# A nanobody against a ribonuclease P protein

The nanobody covers a surface of helix, strand and loop, part hydrophobic and part charged, on the ribonuclease P protein component of Candidatus Aquiluna sp. UB-MaderosW2red. All structures and binding outcomes here are computed, not measured.

Target: MLSRGFRLTGGDEIREVVKLGLRTSNQHLTLHYMISEQPKFAIVVSRAVGGAVQRNLLKRRARSAIFEIMSVQPVGLNAVLRLRPGSAKASYAEFLTSISALIKKATQ

Starting nanobody: QVQLVESGGGLVQPGGRLRLSCAASGFTFSSYNMQWYRQSPGTERELVAAILYSGKRTDYGDSVKGRFTISRDNAKTTVYLEMNSLKPEDTATYYCSAVKGSTRYWGRGTQVTVSS

Backbone model:
Amino acid sequence: MLSRGFRLTGGDEIREVVKLGLRTSNQHLTLHYMISEQPKFAIVVSRAVGGAVQRNLLKRRARSAIFEIMSVQPVGLNAVLRLRPGSAKASYAEFLTSISALIKKATQ
Amino acid sequence: QVQLVESGGGLVQPGGRLRLSCAASGFTFSSYNMQWYRQSPGTERELVAAILYSGKRTDYGDSVKGRFTISRDNAKTTVYLEMNSLKPEDTATYYCSAVKGSTRYWGRGTQVTVSS
């Protein structure tokens, strides 16, 4: 579970990861990241995805996916997941695979 | 008074090697993650390498992976960048950075020029 202690919540911290970090992408999202001692993640959903209700649902799905991935093998990253419109069409299983692949690449 | 002082830059031929050092003072070095960035004129500053305060984990930009190695010596309060197989594309000003949470310090940079 991504509690508030594991969320990247500061606007300055999010901006710093996006501007100064590494990045990797696939059809569903762009991952901006830096190695860190503790896992801290932020979710940004493009307005092109849809209205506020739809965007909030995608945020919740992304947090659930990250929680599941971190439950198996926690990894220290300060990261921002920027969800692309294509992620709205993905099943949860596809979305989970997609996030997991980028996190694996970021930790190699 | 915080200082990060880079050294070891210079002119080198393609295929050559350089070792950059960044001497730190004025803060608790052993609690800060250390990073190297580089910037060429007309480009954005890019992350080259990072090392956690424990020294146990490192990361590299794709363009330098396998050629550059970051290391740190907490006793000497110094971070290093070993650069091998240098290419003209590696020409840039290299900056040392120290980061802990939202606190970040920058050095003034050292020039690396790779040219025949």

Numbering is sequential along each chain, not by an antibody scheme. Each mutant alters the nanobody and is compared with the parent sequence, the best design so far.

## 1. N33K+R104E

Problem: N33 (CDR1) hydrogen-bonds to target E37, and R104 (CDR3) salt-bridges target E16. What does N33K+R104E do?

Solution: It brings a large predicted loss, with no reliable pose. Glutamate may repel E16, though lysine could share the blame.

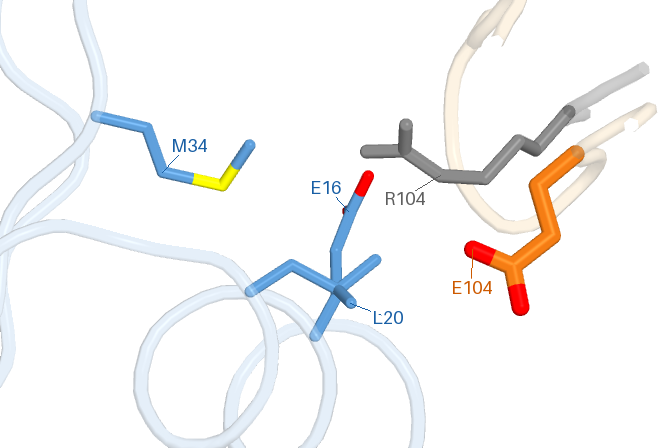
R104E near target E16, L20 and M34, with the old side chain gray, the new orange and target residues blue. Each close-up shows one of several predicted models, with close polar atoms joined by dashes; the discussion ignores those that don't recur across predictions.

## 2. A50Y+G101Y

Problem: A50 (CDR2) rests against target I35, while G101 (CDR3) grazes target E13. How does A50Y+G101Y fare?

Solution: Predicted binding falls sharply, and placement is uncertain. Either ring may be too bulky.

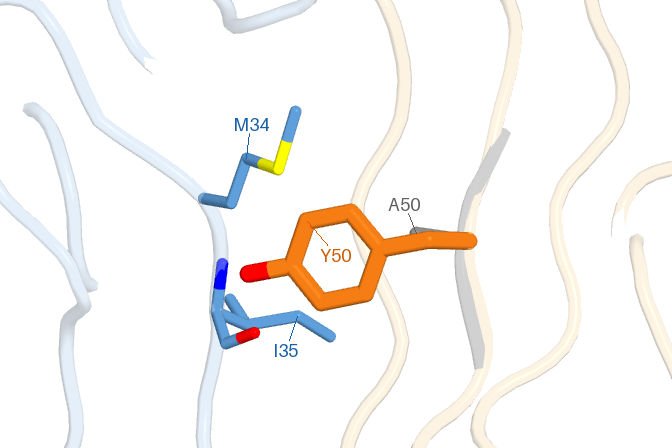
A50Y, overlaid on the earlier pose, near target M34 and I35.

## 3. L52N

Problem: L52 (CDR2) lies against target I35 and S36. What follows from L52N?

Solution: It is predicted to diminish binding, and no convincing pose emerges. A polar amide probably covers I35 less well than leucine.

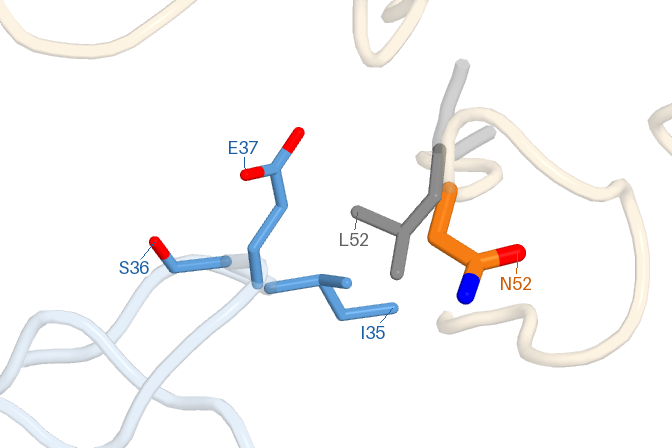
L52N near target I35, S36 and E37.

## 4. K56S

Problem: K56 (CDR2) has no lasting target contact. Does K56S matter?

Solution: It gives a predicted gain and joins the parent sequence. Serine makes no steady contact either, so the contacts offer no explanation.

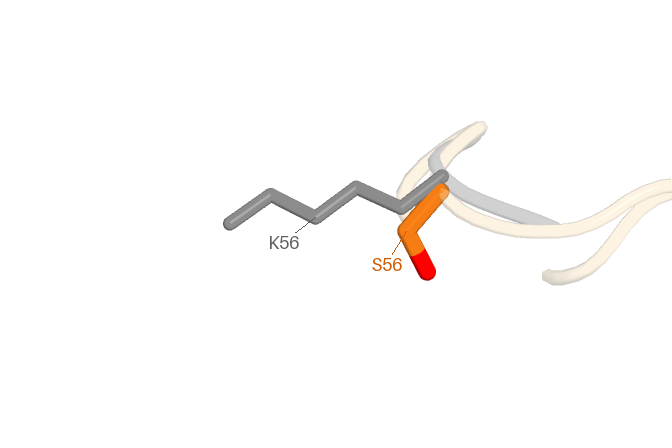
K56S, with no target residue close enough to draw.

## 5. L52A+R57G

Problem: L52 touches target I35, S36 and E37; R57 (CDR2) touches I35 and hydrogen-bonds to the target's G76 backbone. What about L52A+R57G?

Solution: It is expected to reduce affinity greatly. No dependable pose remains, plausibly because both mutations uncover I35.

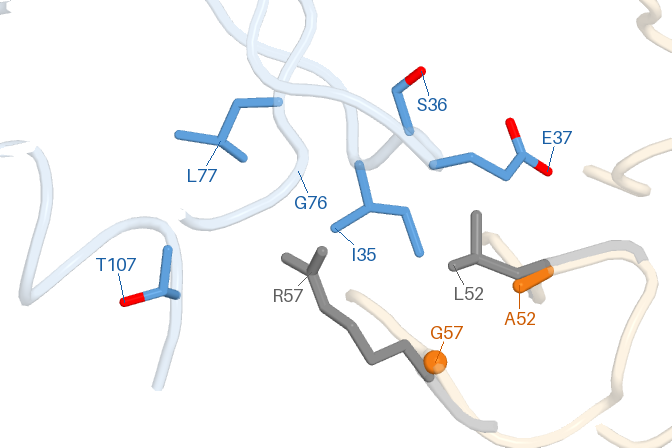
L52A+R57G, overlaid on the earlier pose, near target I35, S36, E37 and G76.

## 6. L52G+D59E

Problem: Like L52, D59 (CDR2) presses on target I35. How does L52G+D59E compare?

Solution: The mutant is far inferior by the score and cannot be placed reliably. Losing leucine's packing may hurt, as may the longer acid.

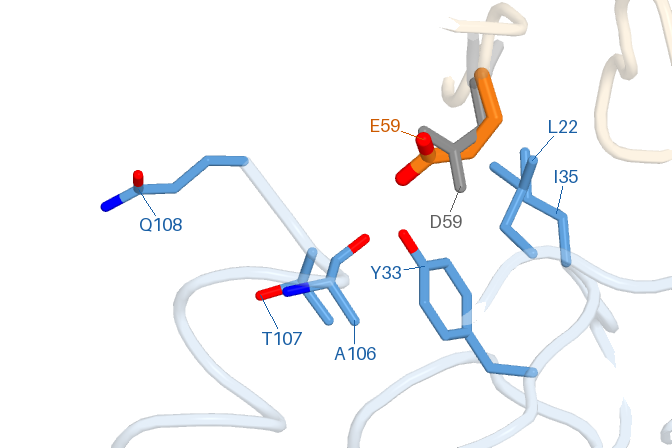
D59E near target L22, Y33 and I35.

## 7. N33T+R104F

Problem: N33 now only brushes target E37, while R104 lies against target L20 and salt-bridges E16. What does N33T+R104F bring?

Solution: A steep predicted loss follows, with an uncertain pose. Phenylalanine cannot pair with E16's charge, a possible cause that is not separated from N33T.

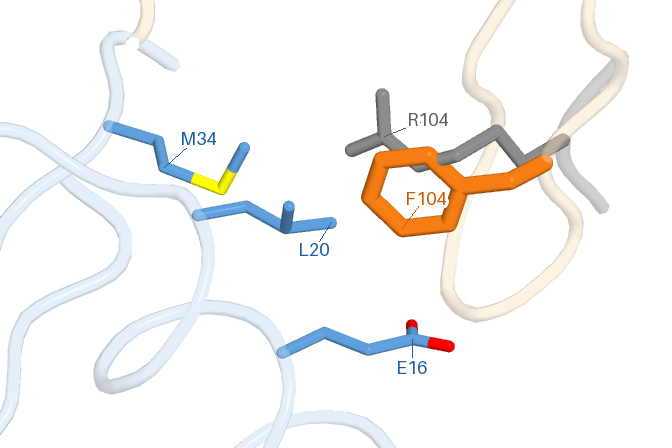
R104F near target E16, L20 and M34.

## 8. S31K

Problem: S31 (CDR1) makes no consistent target contact. What happens with S31K?

Solution: It is predicted to diminish binding severely, leaving no trustworthy pose. The contacts do not say why.

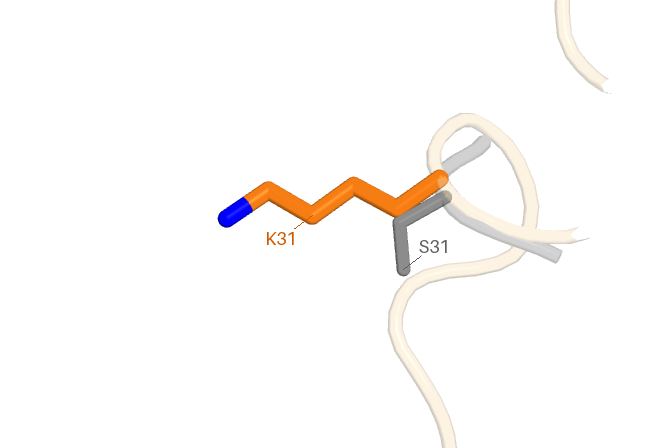
S31K, overlaid on the earlier pose, with no target residue close enough to draw.

## 9. R57S+T103V

Problem: R57 contacts target I35 and the G76 backbone; T103 (CDR3) has no steady partner. How does R57S+T103V do?

Solution: The predicted loss is large and the placement unresolved. Serine probably lacks arginine's reach, though valine may contribute.

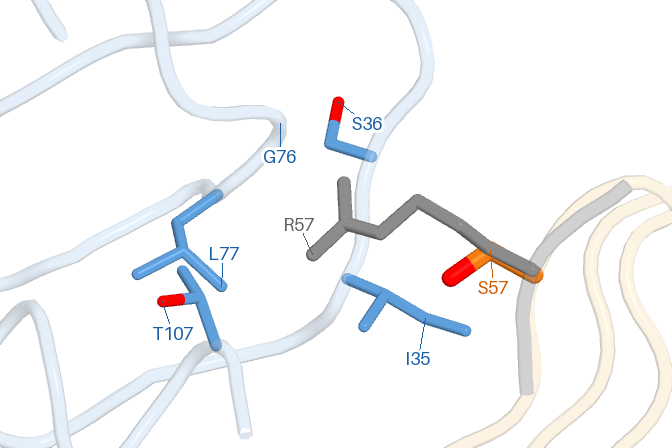
R57S near target I35, S36 and G76.

## 10. Y53E+S54N

Problem: In CDR2, Y53 leans on target E37 and S54 lacks a stable contact. What comes of Y53E+S54N?

Solution: The pair is expected to enhance affinity and is carried forward. N54 grazes E37, while E53 sits against it despite their like charges. These contacts leave the result unexplained, and neither mutation can be credited alone.

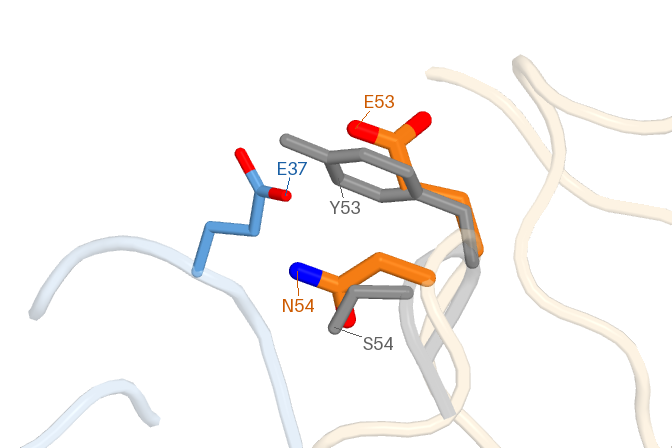
Y53E+S54N near target E37.

## 11. V99K

Problem: V99 (CDR3) just reaches target E16. What is the effect of V99K?

Solution: Predicted binding is about level, so the parent sequence stays. K99 salt-bridges E16, but the cost of shedding water from the charges may offset that.

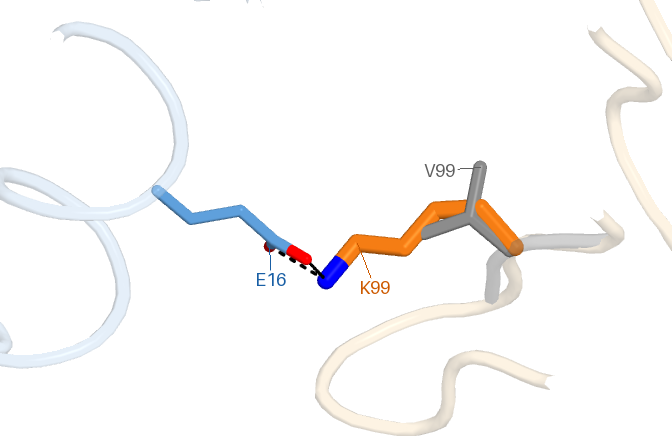
V99K near target E16.

## 12. L52P+R104Y

Problem: L52 meets target I35, S36 and E37, and R104 meets target E16 and L20. Where does L52P+R104Y land?

Solution: It is far inferior by the score, with no credible pose. Proline may distort CDR2, and tyrosine cannot keep the salt bridge.

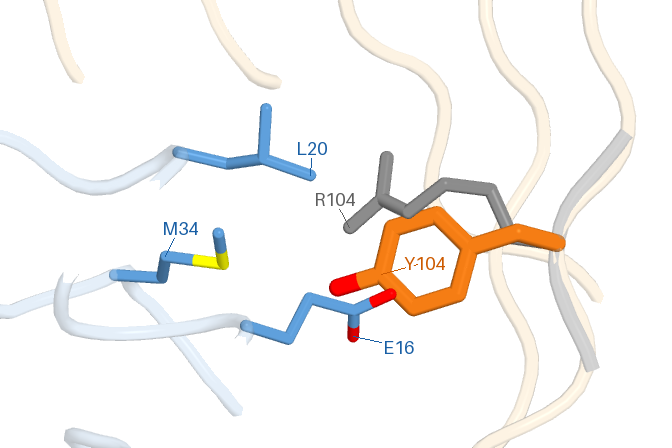
R104Y, overlaid on the earlier pose, near target E16, L20 and M34.

## 13. E53S+V99K

Problem: E53 sits against the like-charged target E37, and V99 skims target E16. What does E53S+V99K yield?

Solution: It is predicted to boost binding and becomes the parent sequence. K99 bridges both E13 and E16 on the target helix. S53 only grazes E37, which regains its hydrogen bond from N33 and loses contact with L52. Since V99K alone was neutral, relief of repulsion probably helps, perhaps together with the wider charge pairing.

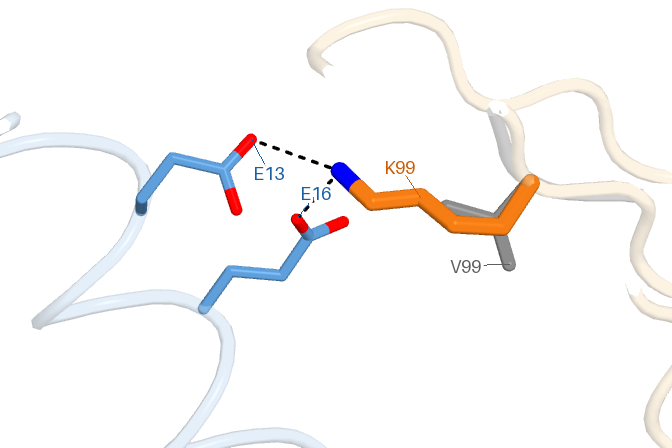
V99K near target E13 and E16.

## 14. R104N

Problem: R104 salt-bridges target E16 and touches L20. How does R104N compare?

Solution: The result is a predicted loss. N104 hydrogen-bonds to E16, and S53 to target E37, but these apparently cannot replace arginine's charge and its contact with L20.

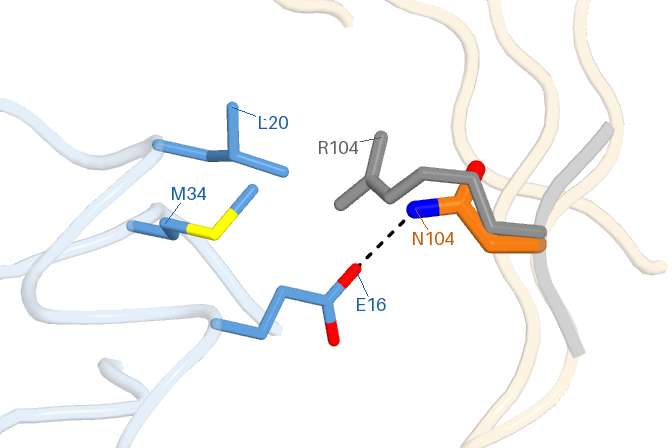
R104N near target E16, L20 and M34.

## 15. R57S

Problem: R57 lies on target I35 and hydrogen-bonds to the backbone of target S36 and G76. What does R57S do alone?

Solution: It is expected to reduce affinity. Serine hardly reaches I35 and loses the backbone bonds, the likely cause. Target E37 also switches its hydrogen bond from N33 to S53.

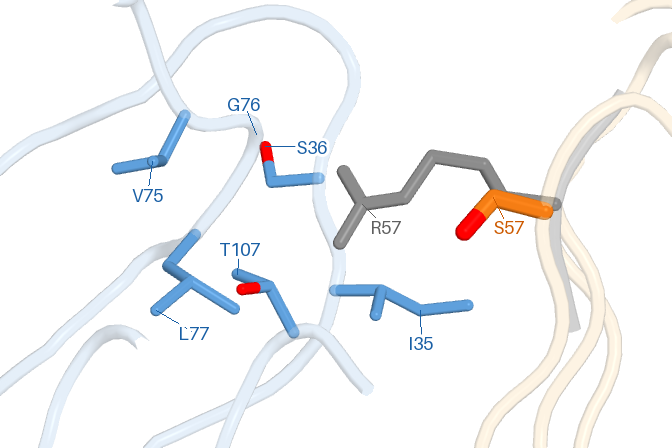
R57S near target I35, S36 and G76.

## 16. Q35M+D59W

Problem: The nanobody's Q35 (CDR1) has no regular contact, while D59 touches target I35. How does Q35M+D59W perform?

Solution: Predicted binding drops heavily, without a settled pose. Tryptophan may crowd the target strand, though methionine's part is unknown.

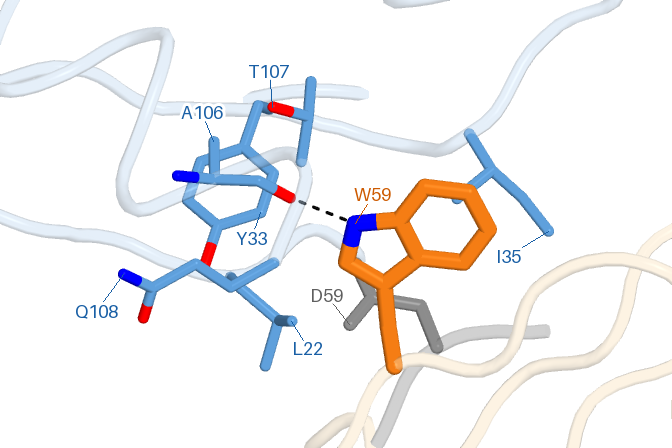
D59W near target L22, Y33 and I35.

## 17. N33Y

Problem: N33 hydrogen-bonds to target E37. What changes with N33Y?

Solution: The mutant is inferior by the score. Tyrosine rests on target S36 and E37 and bonds to E37's backbone, so the small amide's bond may be worth more than added packing.

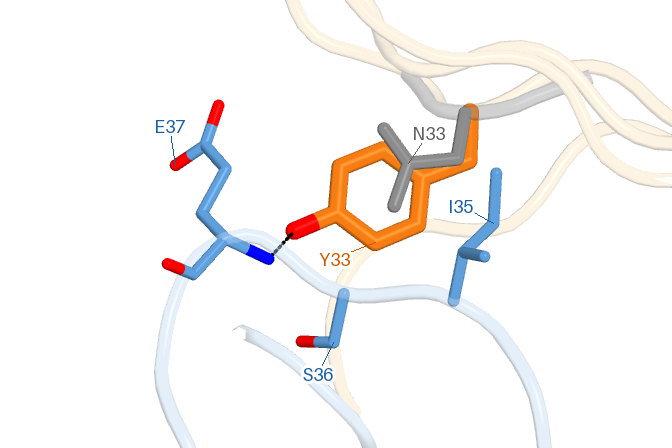
N33Y near target I35, S36 and E37.

## 18. I51W+D59Q

Problem: I51 (CDR2) brushes target I35, and D59 sits against it. What results from I51W+D59Q?

Solution: It is predicted to diminish binding. Q59 touches target L22, Y33 and I35 and bonds to I35's backbone, but W51 has no steady contact and N33 loses its bond to target E37. Tryptophan may disturb CDR2, though neither mutation is tested alone.

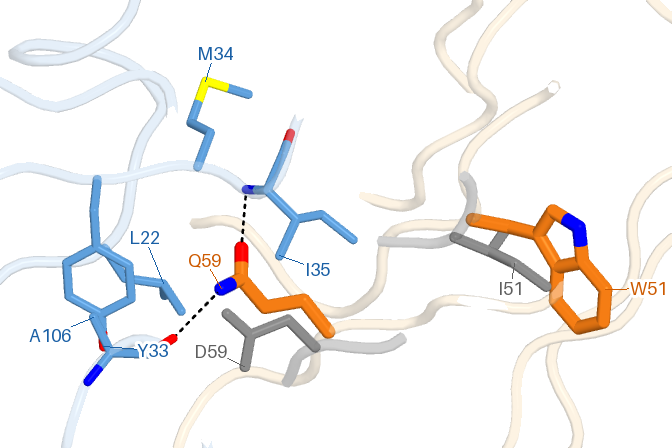
I51W+D59Q near target L22, Y33 and I35.

## 19. R57L+G101T

Problem: R57 contacts target I35 and the S36 and G76 backbone; G101 grazes target E13. How does R57L+G101T fare?

Solution: A predicted loss results. L57 keeps the I35 contact but cannot make the backbone bonds, a likely cost, and T101 has no steady partner. L47 gains contact with target G21 and L52 with target E37, whose hydrogen bond passes from N33 to S53.

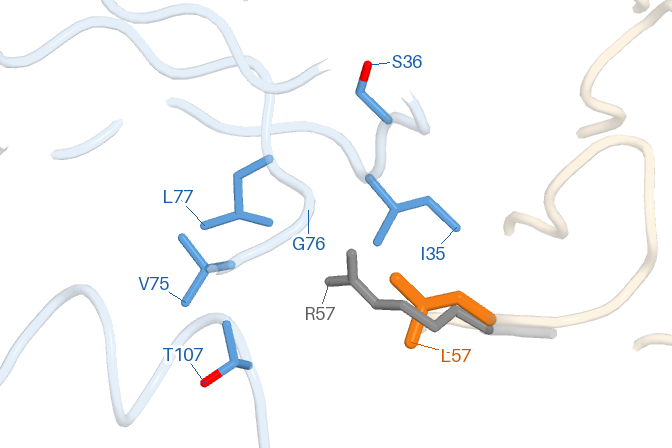
R57L near target I35, S36 and G76.

## What the predictions favor

The best design is mutant 13, carrying Y53S+S54N+K56S+V99K relative to the start. It is far superior to the start by the score, and its interface is modelled with confidence.

Final nanobody: QVQLVESGGGLVQPGGRLRLSCAASGFTFSSYNMQWYRQSPGTERELVAAILSNGSRTDYGDSVKGRFTISRDNAKTTVYLEMNSLKPEDTATYYCSAKKGSTRYWGRGTQVTVSS

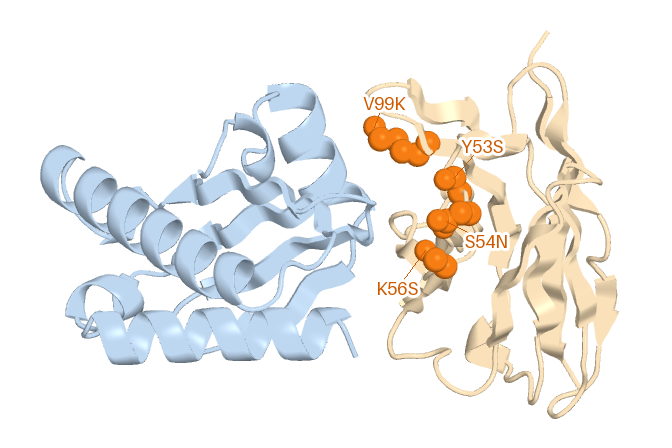
The whole final complex, with the target pale blue, the nanobody pale orange and side chains differing from the start as orange spheres.

On the target's strand, I35 is covered by the nanobody's A50, L52, R57 and D59. The predictions favor hydrophobic leucine at 52, and arginine at 57, long enough to hydrogen-bond to the target backbone at S36 and G76. Larger residues at 50 and 59 appear only in losing pairs, so caution there is tentative.

On the target's helix, they favor positive side chains: R104 pairs with E16, and K99 with E13 and E16, although V99K alone brings no predicted gain. The nanobody's framework residues Y37 and W106 cover target L20, with Y37 also bonding to its backbone, and L47 covers target L22. These framework positions are never varied.

Near target E37, small neutral polar residues are favored, as in the nanobody's N33 and S53. Serine at 56 is preferred to lysine for reasons the contacts do not show.

The predictions argue against replacing L52, R57 or R104, and against tyrosine at 33 or lysine at 31. Added contacts alone do not ensure a predicted gain.